A tryptophan on a loop of the target sat amid the site studied here, between strands whose backbone edges were open to pairing with a binder. The target was a class I SAM-dependent methyltransferase from Campylobacter concisus, possibly just one domain of it, and the binder was a 70-residue minibinder. Every structure and every shift in binding described here came from computation, and none from experiment.

Target sequence: MLEHAKQNAKQAGVDNINFIQKSWSDEEEVKDLPKHDIVIASRSLGLFDIKKLCKFAKKYVVMTSFLMDHPSLKDIWQDFLKGIKDENEAGLSDRRFGYNFIFNIAYDMGVNPNLKIIDTIFERDFASLEEAFSYFRFVGEIAPEKEEIYKENVKSYLTKTKSGFKFKRETRSYLIWWDVREMKFE

Starting binder: DDGDRLAVRYVNNRLIIYIDGVPRATIEIPNLPPGALKILIIDLDDKGVEFLVDVTIKDVDDSDVTVDVI

Predicted starting complex, target first:
């Protein structure tokens, strides 16, 4: 959590880093935040309010997140629920809401975005199957009579290791950035 | 620990972005004025809670700042 990130900064011998437990989505919490030279948003934060990101940047905005490659991580979460829930409301593989969305909005605002596709890995280690089953319950509600279906679905994505089990997904991410000084809005 | 750990380094007019400790991208950011370079990182922790990191590189010539944010 935030304390872990503070410990990493201390270990590197850096004293010019300030960690702030604030919600970017909460306008009241960030209204007095000063502009920074560069704003970096990760994990789709700011995807639906790119103008807000730009308002807090003096020079560059950088955005990065996972690609909607098939199967995406979201498709896999939905596959954990196969045979348990209907499959169709996941918003899976909707390529309309990736970097193309960001590029079009930024370009319309007058900037010339740069794009790079990079390799990334999502992985988790578990000491036991039960630990993995517990971790992935964020995907949805699972009725007691469907528990074995869920567990089989999850197990199909796990690899046995010396110390337990691993979920590993090699995927790709986008990195998109632009110079906000090119913008044609305030 | 995971595949979305982000770090940044500023060296020789370049912002280097690391994911999982590996340099993945370099962004040219030339002609920064003397003084501090301020970087705001907006991210989620491993529980999905939003947080901000306010990074100040106190001397643009001293650009060896690494932030390990999940």
């Amino acid at each position: 959590m935030l304390e872990h990130a503070k410990q990493n900064a201390k270990q590197a011998g850096v004293d010019n880093i300030n960690f702030i437990q604030k919600s970017w989505s909460d306008e009241e919490e960030v209204k007095d935040l000063p502009k920074h030279d560069i704003v970096i948003a990760s994990r789709s934060l700011g995807l639906f309010d790119i103008k807000k990101l730009c308002k807090f940047a003096k020079k560059y905005v950088v955005m990065t997140s996972f690609l909607m490659d098939h199967p995406s991580l979201k498709d896999i979460w939905q596959d954990f629920l196969k045979g348990i829930k209907d499959e169709n409301e996941a918003g899976l593989s909707d390529r309309r809401f990736g970097y193309n969305f960001i590029f079009n909005i930024a370009y319309d605002m007058g900037v010339n975005p740069n794009l790079k596709i990079i390799d990334t890995i999502f992985e988790r280690d578990f000491a036991s199957l039960e630990e993995a089953f517990s971790y992935f319950r964020f995907v949805g509600e699972i009725a007691p009579e469907k528990e074995e279906i869920y567990k089989e679905n999850v197990k199909s994505y796990l690899t046995k290791t010396k110390s337990g089990f691993k979920f590993k997904r090699e995927t790709r991410s986008y990195l998109i950035w632009w110079d906000v000084r090119e913008m044609k809005f305030e | 620990d995971d595949g979305d750990r982000l770090a940044v380094r500023y060296v020789n007019n370049r912002l280097i972005i690391y994911i999982d400790g590996v340099p993945r991208a370099t962004i040219e950011i030339p002609n920064l004025p003397p003084g501090a370079l301020k970087i705001l990182i907006i991210d989620l922790d491993d529980k999905g809670v939003e947080f901000l990191v306010d990074v100040t590189i106190k001397d643009v010539d001293d650009s060896d700042v690494t932030v390990d944010v999940i």

At the outset, the binder's fourth strand paired with target residues D37 to S42, and its fifth with target N16 to I20, beside the tryptophan, W24. Its second and third strands covered a largely hydrophobic face that included target I38, V62, I118, L175 and W177. Edits all refer to the binder, and each trial was compared with the running best, initially this starting design.

Trial 1 made the edit L40S, and the result was expected to be a much weaker binder. The leucine, on the fourth strand, had rested against target L33, H36 and V39 while its backbone paired with target I38 and I40. The serine variant could not be placed reliably, suggesting that a small polar side chain left this hydrophobic niche unfilled.

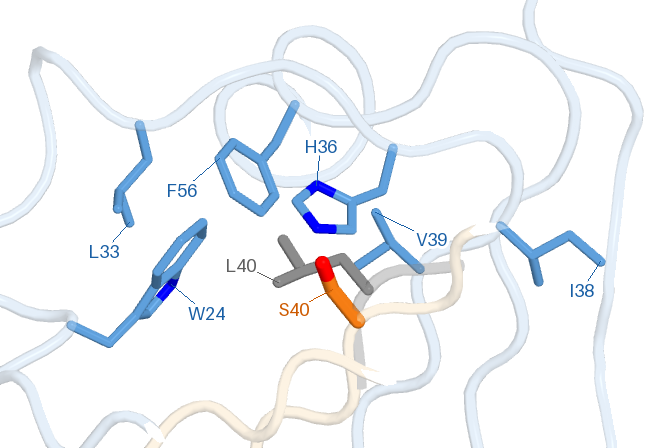
L40S near target L33, H36 and V39, with the old side chain in gray, the new one in orange and target residues in blue. Only one of the repeated predictions is pictured each time, with dashes for its possible hydrogen bonds; the text goes by what most predictions agree on, which may be fewer bonds.

In trial 2, D45E gave what was predicted to be a weaker binder. The aspartate, at the end of the fourth strand, had leaned on target M1, which the glutamate only grazed. Nearby, binder L44 traded target R43 for S44, and binder E50 lost its hydrogen bond to target S23. With the charge unchanged, the extra length may have unsettled these neighbours.

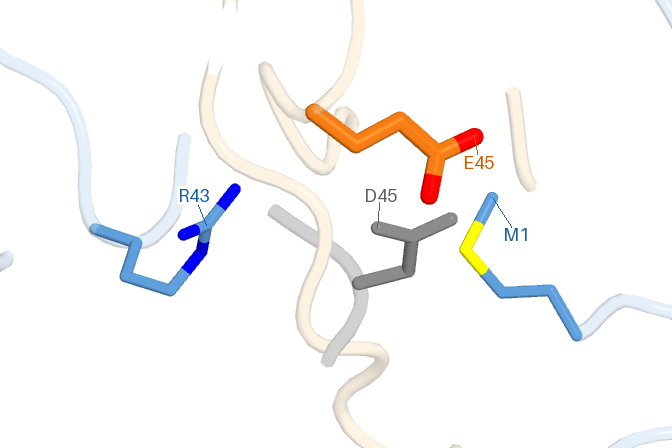
D45E near target M1 and R43, with the old binder laid onto the new pose.

L52M, in trial 3, was expected to leave binding about the same. Methionine kept the fifth strand's backbone pairing with target I20 and the leucine's packing against target K22 and W24, and also reached I20 and V30. Losses elsewhere, including binder D68's hold on target N8, may have offset that reach.

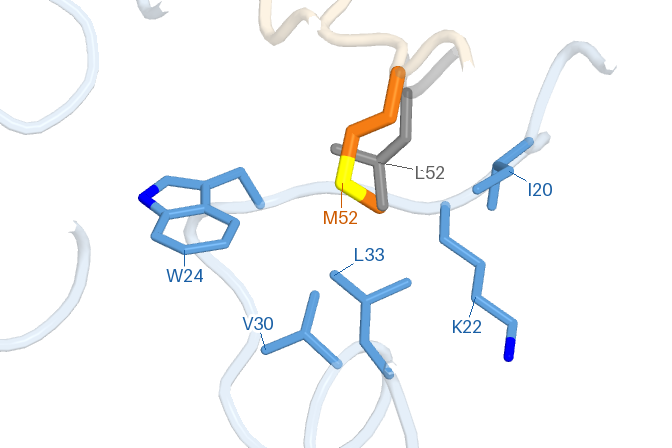
L52M among target I20, K22, W24 and V30.

Trial 4 combined R24L/K38I/D43E/T56L and was expected to yield a weaker binder. The binder shifted on the target. Its L24 retained packing on target I118 but lost the arginine's hydrogen bonds to K116 and D119. Binder position 38 lost its backbone pairing with target D37 and I38, and position 43 its salt bridge to target R43, while position 56 stayed paired with target N16. The frayed fourth strand was a plausible cause, though no edit was isolated.

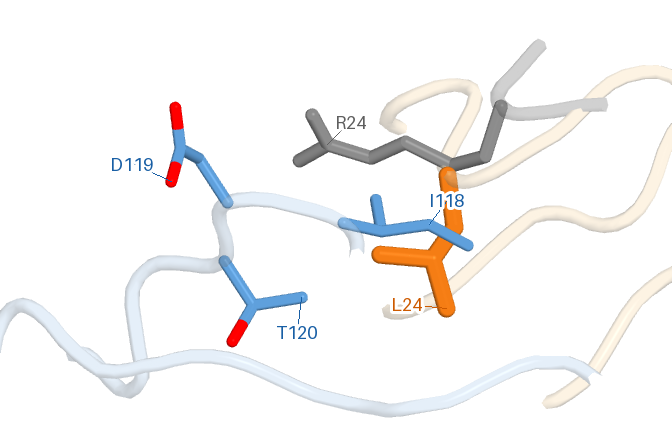
R24L beside target I118, D119 and T120.

A weaker binder was the prediction for E50T in trial 5. From the fifth strand, the glutamate had hydrogen-bonded to target S23 and S25 and to the backbone of W24 and S25, and had lain against target L45. Threonine kept only the bond to the W24 backbone. It was probably too short, and lacked the carboxylate that suits a loop rich in hydrogen-bond donors.

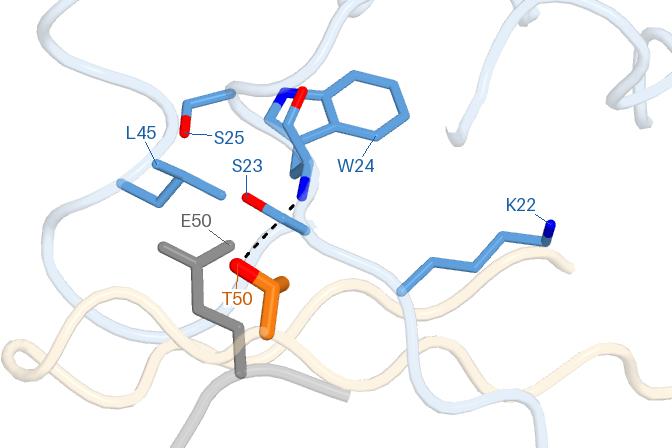
E50T beside target S23, W24, S25 and L45.

Trial 6 tested L40Y, which was expected to bind about as well as the running best. Tyrosine preserved the leucine's packing and strand pairing, reached target F56 and hydrogen-bonded to the backbone of target P34. However, binder I41 and L44 lost packing on target I40 and L45, respectively. The niche apparently accepted a larger side chain without rewarding it.

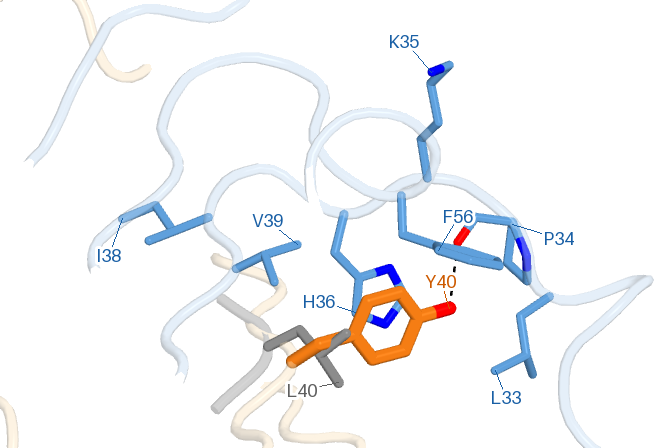
L40Y among target L33, P34, H36, V39 and F56.

With L40T, trial 7 produced a design expected to be a weaker binder. Threonine maintained the backbone pairing and the contact with target H36, but fell short of target L33 and V39. Taken with serine and tyrosine, this suggested that the position needed nonpolar bulk at least matching leucine's.

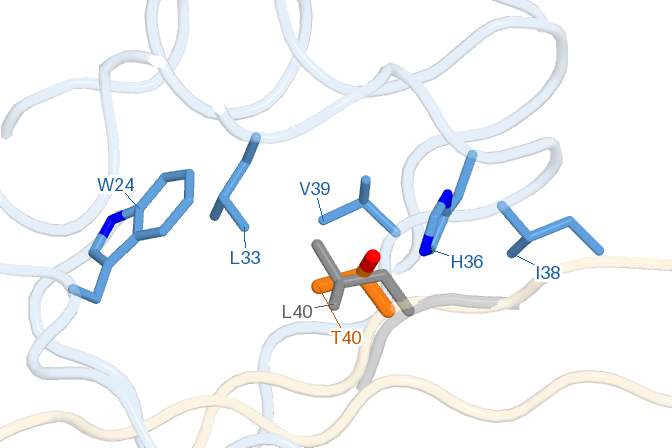
L40T near target L33, H36 and V39.

Trial 8 brought together D43Y/E50N/L52D/T66I, for a design expected to be a far weaker binder. No dependable complex emerged, so the new contacts were unknown. The edits removed the carboxylates facing target R43 and the W24 loop, and put a charge where leucine had covered target W24; binder T66 had only brushed target I17. The changes around the tryptophan looked costly, but blame could not be apportioned.

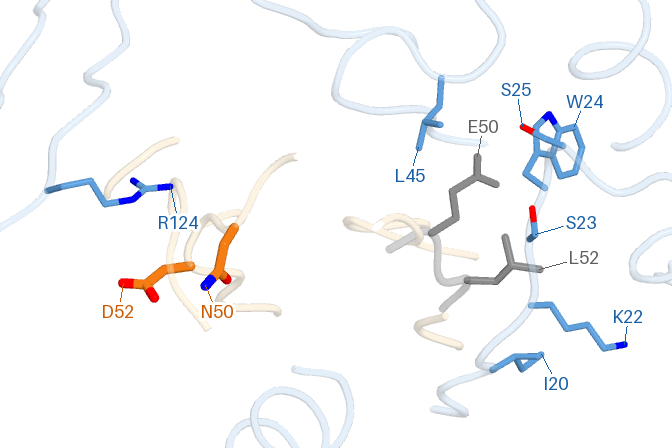
E50N and L52D near target K22, S23, W24 and S25, with the variant laid onto the earlier design's pose.

For I27V in trial 9, the prediction was essentially unchanged binding. The shorter side chain, on the third strand, stayed against target W177 and let go of target V62. That contact seemed dispensable, and the starting design remained the running best.

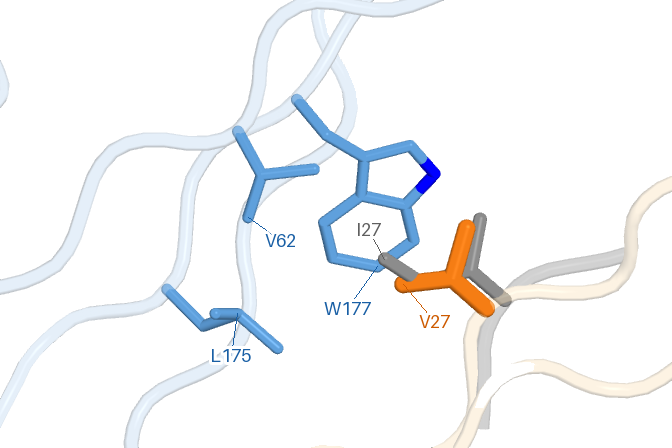
I27V beside target V62 and W177.

Trial 10 introduced L15F, which was expected to make a stronger binder. From the second strand, leucine had touched only target I38, whereas phenylalanine spanned I38 and I40. The ring probably covered more of the hydrophobic side of the target strand with which the binder was already paired. Although binder A25 lost touch with target L175, this design became the running best.

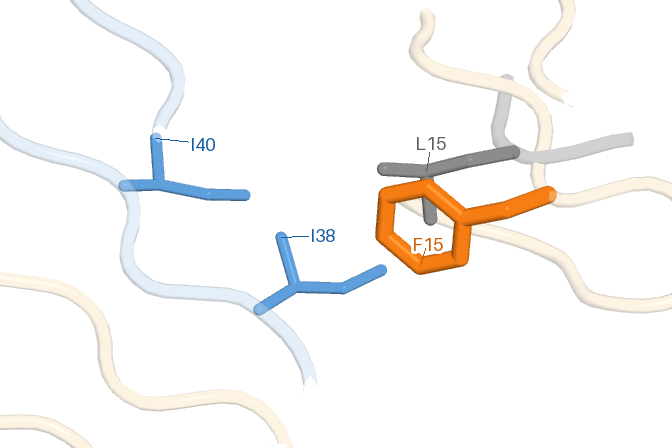
L15F against target I38 and I40.

D68H followed in trial 11, with no real change expected in binding. The aspartate, in the binder's tail, had hydrogen-bonded to and packed against target N8, while histidine merely skimmed N8 and Q11. That peripheral bond apparently mattered little, and the edit was not kept.

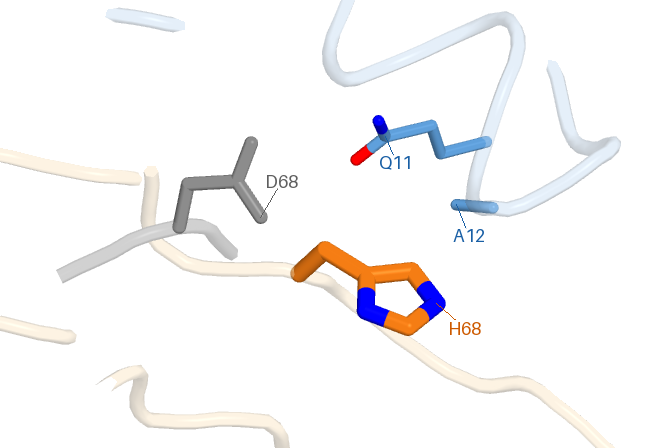
D68H near target Q11 and A12, with the old binder laid onto the new pose.

In trial 12, F15K/I41V/E50S/V53M was expected to be a much weaker binder, and it had no trustworthy placement on the target. Lysine replaced the ring over target I38 and I40, valine shortened another side chain touching I40, serine removed the carboxylate at the W24 loop, and methionine replaced a valine lying on target F19. The changes at binder positions 15 and 50 ran against earlier trends, but their separate costs were unknown.

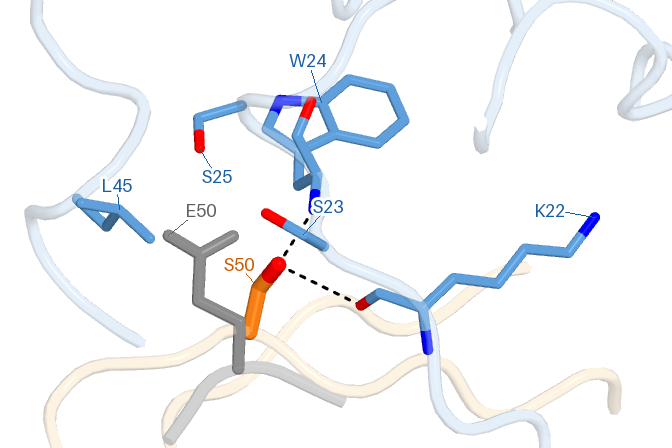
E50S beside target S23, W24, S25 and L45.

The A25L design of trial 13 was expected to be a stronger binder. In the running best, this third-strand alanine had touched only target W177, and leucine added target V62. Binder I17 and I19 also gained packing on target I40 and L175, respectively. The larger side chain probably filled spare room on the hydrophobic face, and it was carried forward alongside F15.

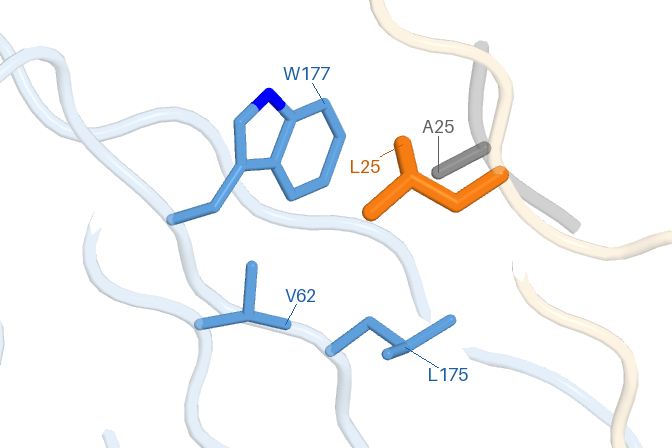
A25L among target V62, L175 and W177.

Trial 14 returned to L40Y on this new background, and binding was expected to stay about level. Tyrosine added target L33, F56 and the P34 backbone to the leucine's contacts, while binder L52 lost its backbone pairing with target I20. Local gains again seemed balanced by a loss elsewhere, and leucine stayed.

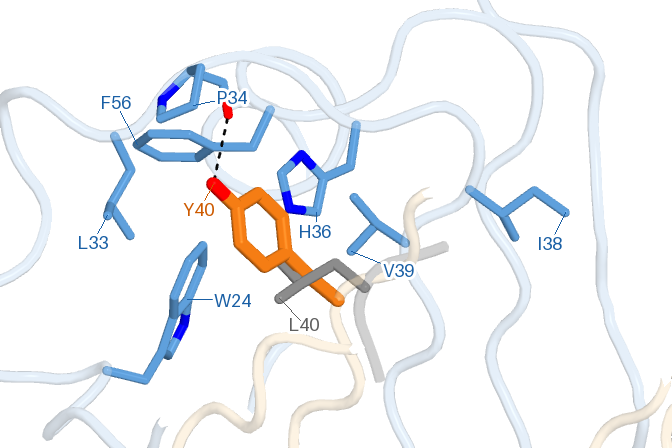
L40Y among target L33, P34, H36, V39 and F56.

Trial 15 applied D1S/R24E/E28P/D43A, giving a design expected to be a stronger binder. On the third strand, E24 gave up the arginine's bond to the backbone of target D119 but formed a salt bridge with target K116, still packing on I118. Binder position 1 made no lasting contact before or after, position 28 lost a faint touch on target Y60, and position 43 loosened its packing on target S42. Placing an acid beside the target lysine was an appealing explanation, but it was never tested alone. All four edits entered the running best.

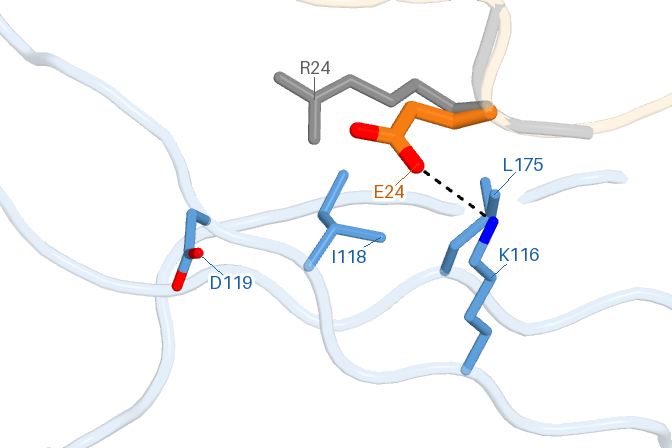
R24E beside target K116, I118 and D119.

A far weaker binder was expected from F15W/I19E/D45P/V69I in trial 16. The binder moved, and its W15 touched target I40 but no longer I38. Binder E19 abandoned the isoleucine's packing on target T64 and I118 for a salt bridge with R43. Binder I69 lost the valine's contacts with target R43 and R124, while position 45 remained out of steady contact. New salt bridges apparently could not compensate for the displaced packing, whichever edit caused the move.

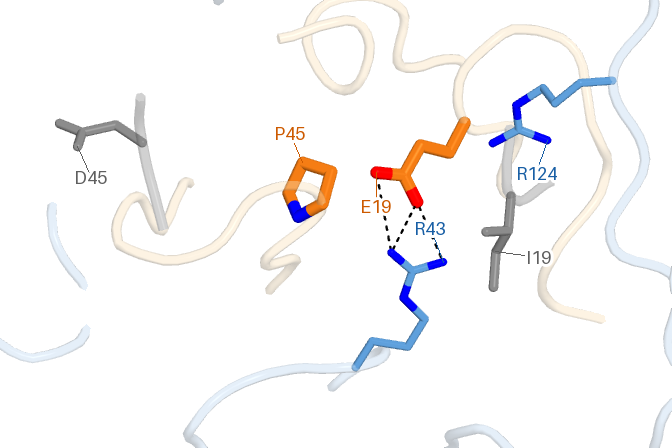
I19E and D45P near target R43 and R124, with the old binder laid onto the new pose.

Trial 17 tried R5T/K38H/I42T/D68N, and the design was expected to be neither a stronger nor a weaker binder. Binder H38 and T42 preserved the fourth strand's backbone pairing and the packing on target H36 and W24, with T42 also touching target A41. Binder N68 still rested on target N8, and position 5 stayed clear of the target. These side chains seemed replaceable as a group while the pairing survived, but none of the edits was kept.

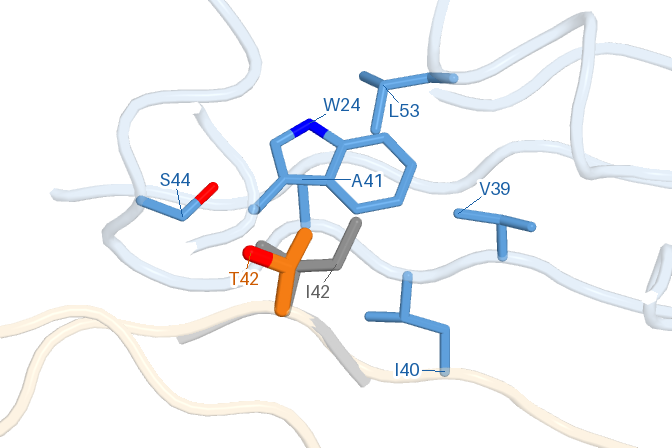
I42T near target W24, I40 and A41.

In trial 18, D68H was again expected to make little difference to binding. The aspartate's packing on target N8 gave way to glancing contacts with N8 and A9. This tail position still appeared tolerant, and the running best stood.

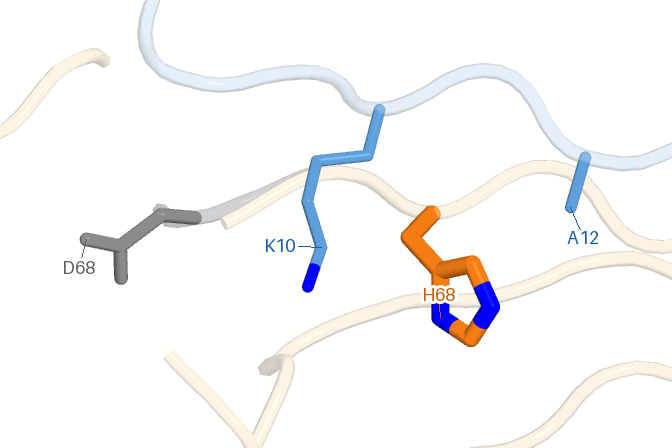
D68H near target K10 and A12, with the old binder laid onto the new pose.

The best design overall came from trial 15 and carried D1S/L15F/R24E/A25L/E28P/D43A. It was expected to be a much stronger binder than the starting design, and its interface was modelled with confidence.

Final binder: SDGDRLAVRYVNNRFIIYIDGVPELTIPIPNLPPGALKILIIALDDKGVEFLVDVTIKDVDDSDVTVDVI

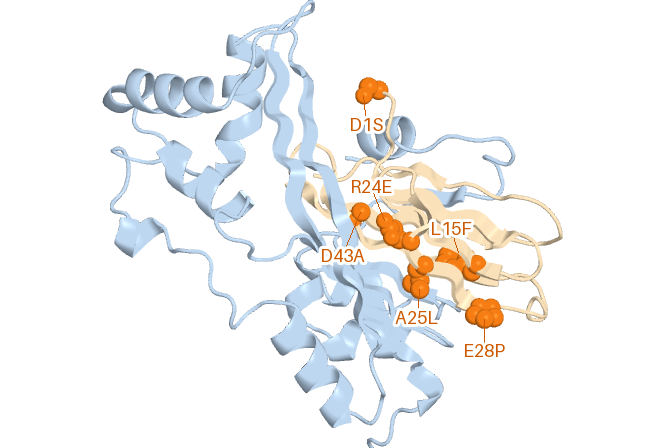
The whole final complex, with the target in pale blue, the binder in pale orange and the side chains that differ from the start as orange spheres.

For this target, the predictions favored intact backbone pairing along target D37 to S42 and N16 to I20, backed by well-fitted hydrophobic side chains. The clearest gains came from phenylalanine at binder position 15, over target I38 and I40, and leucine at 25, against target V62 and W177. Binder position 40 needed bulk, with leucine and tyrosine serving equally. Beside target W24, glutamate was preferred at binder position 50, and leucine or methionine suited 52. Glutamate at binder position 24, facing target K116, had support only as part of a group, while position 68 tolerated change and 27 accepted valine.

The predictions disfavored small polar residues at binder position 40, shortening E50 and lengthening D45 to glutamate. Less certainly, since these came in combinations, they argued against charges at the hydrophobic binder positions 15, 19 and 52, and against changes that shifted the binder or broke its strand pairing.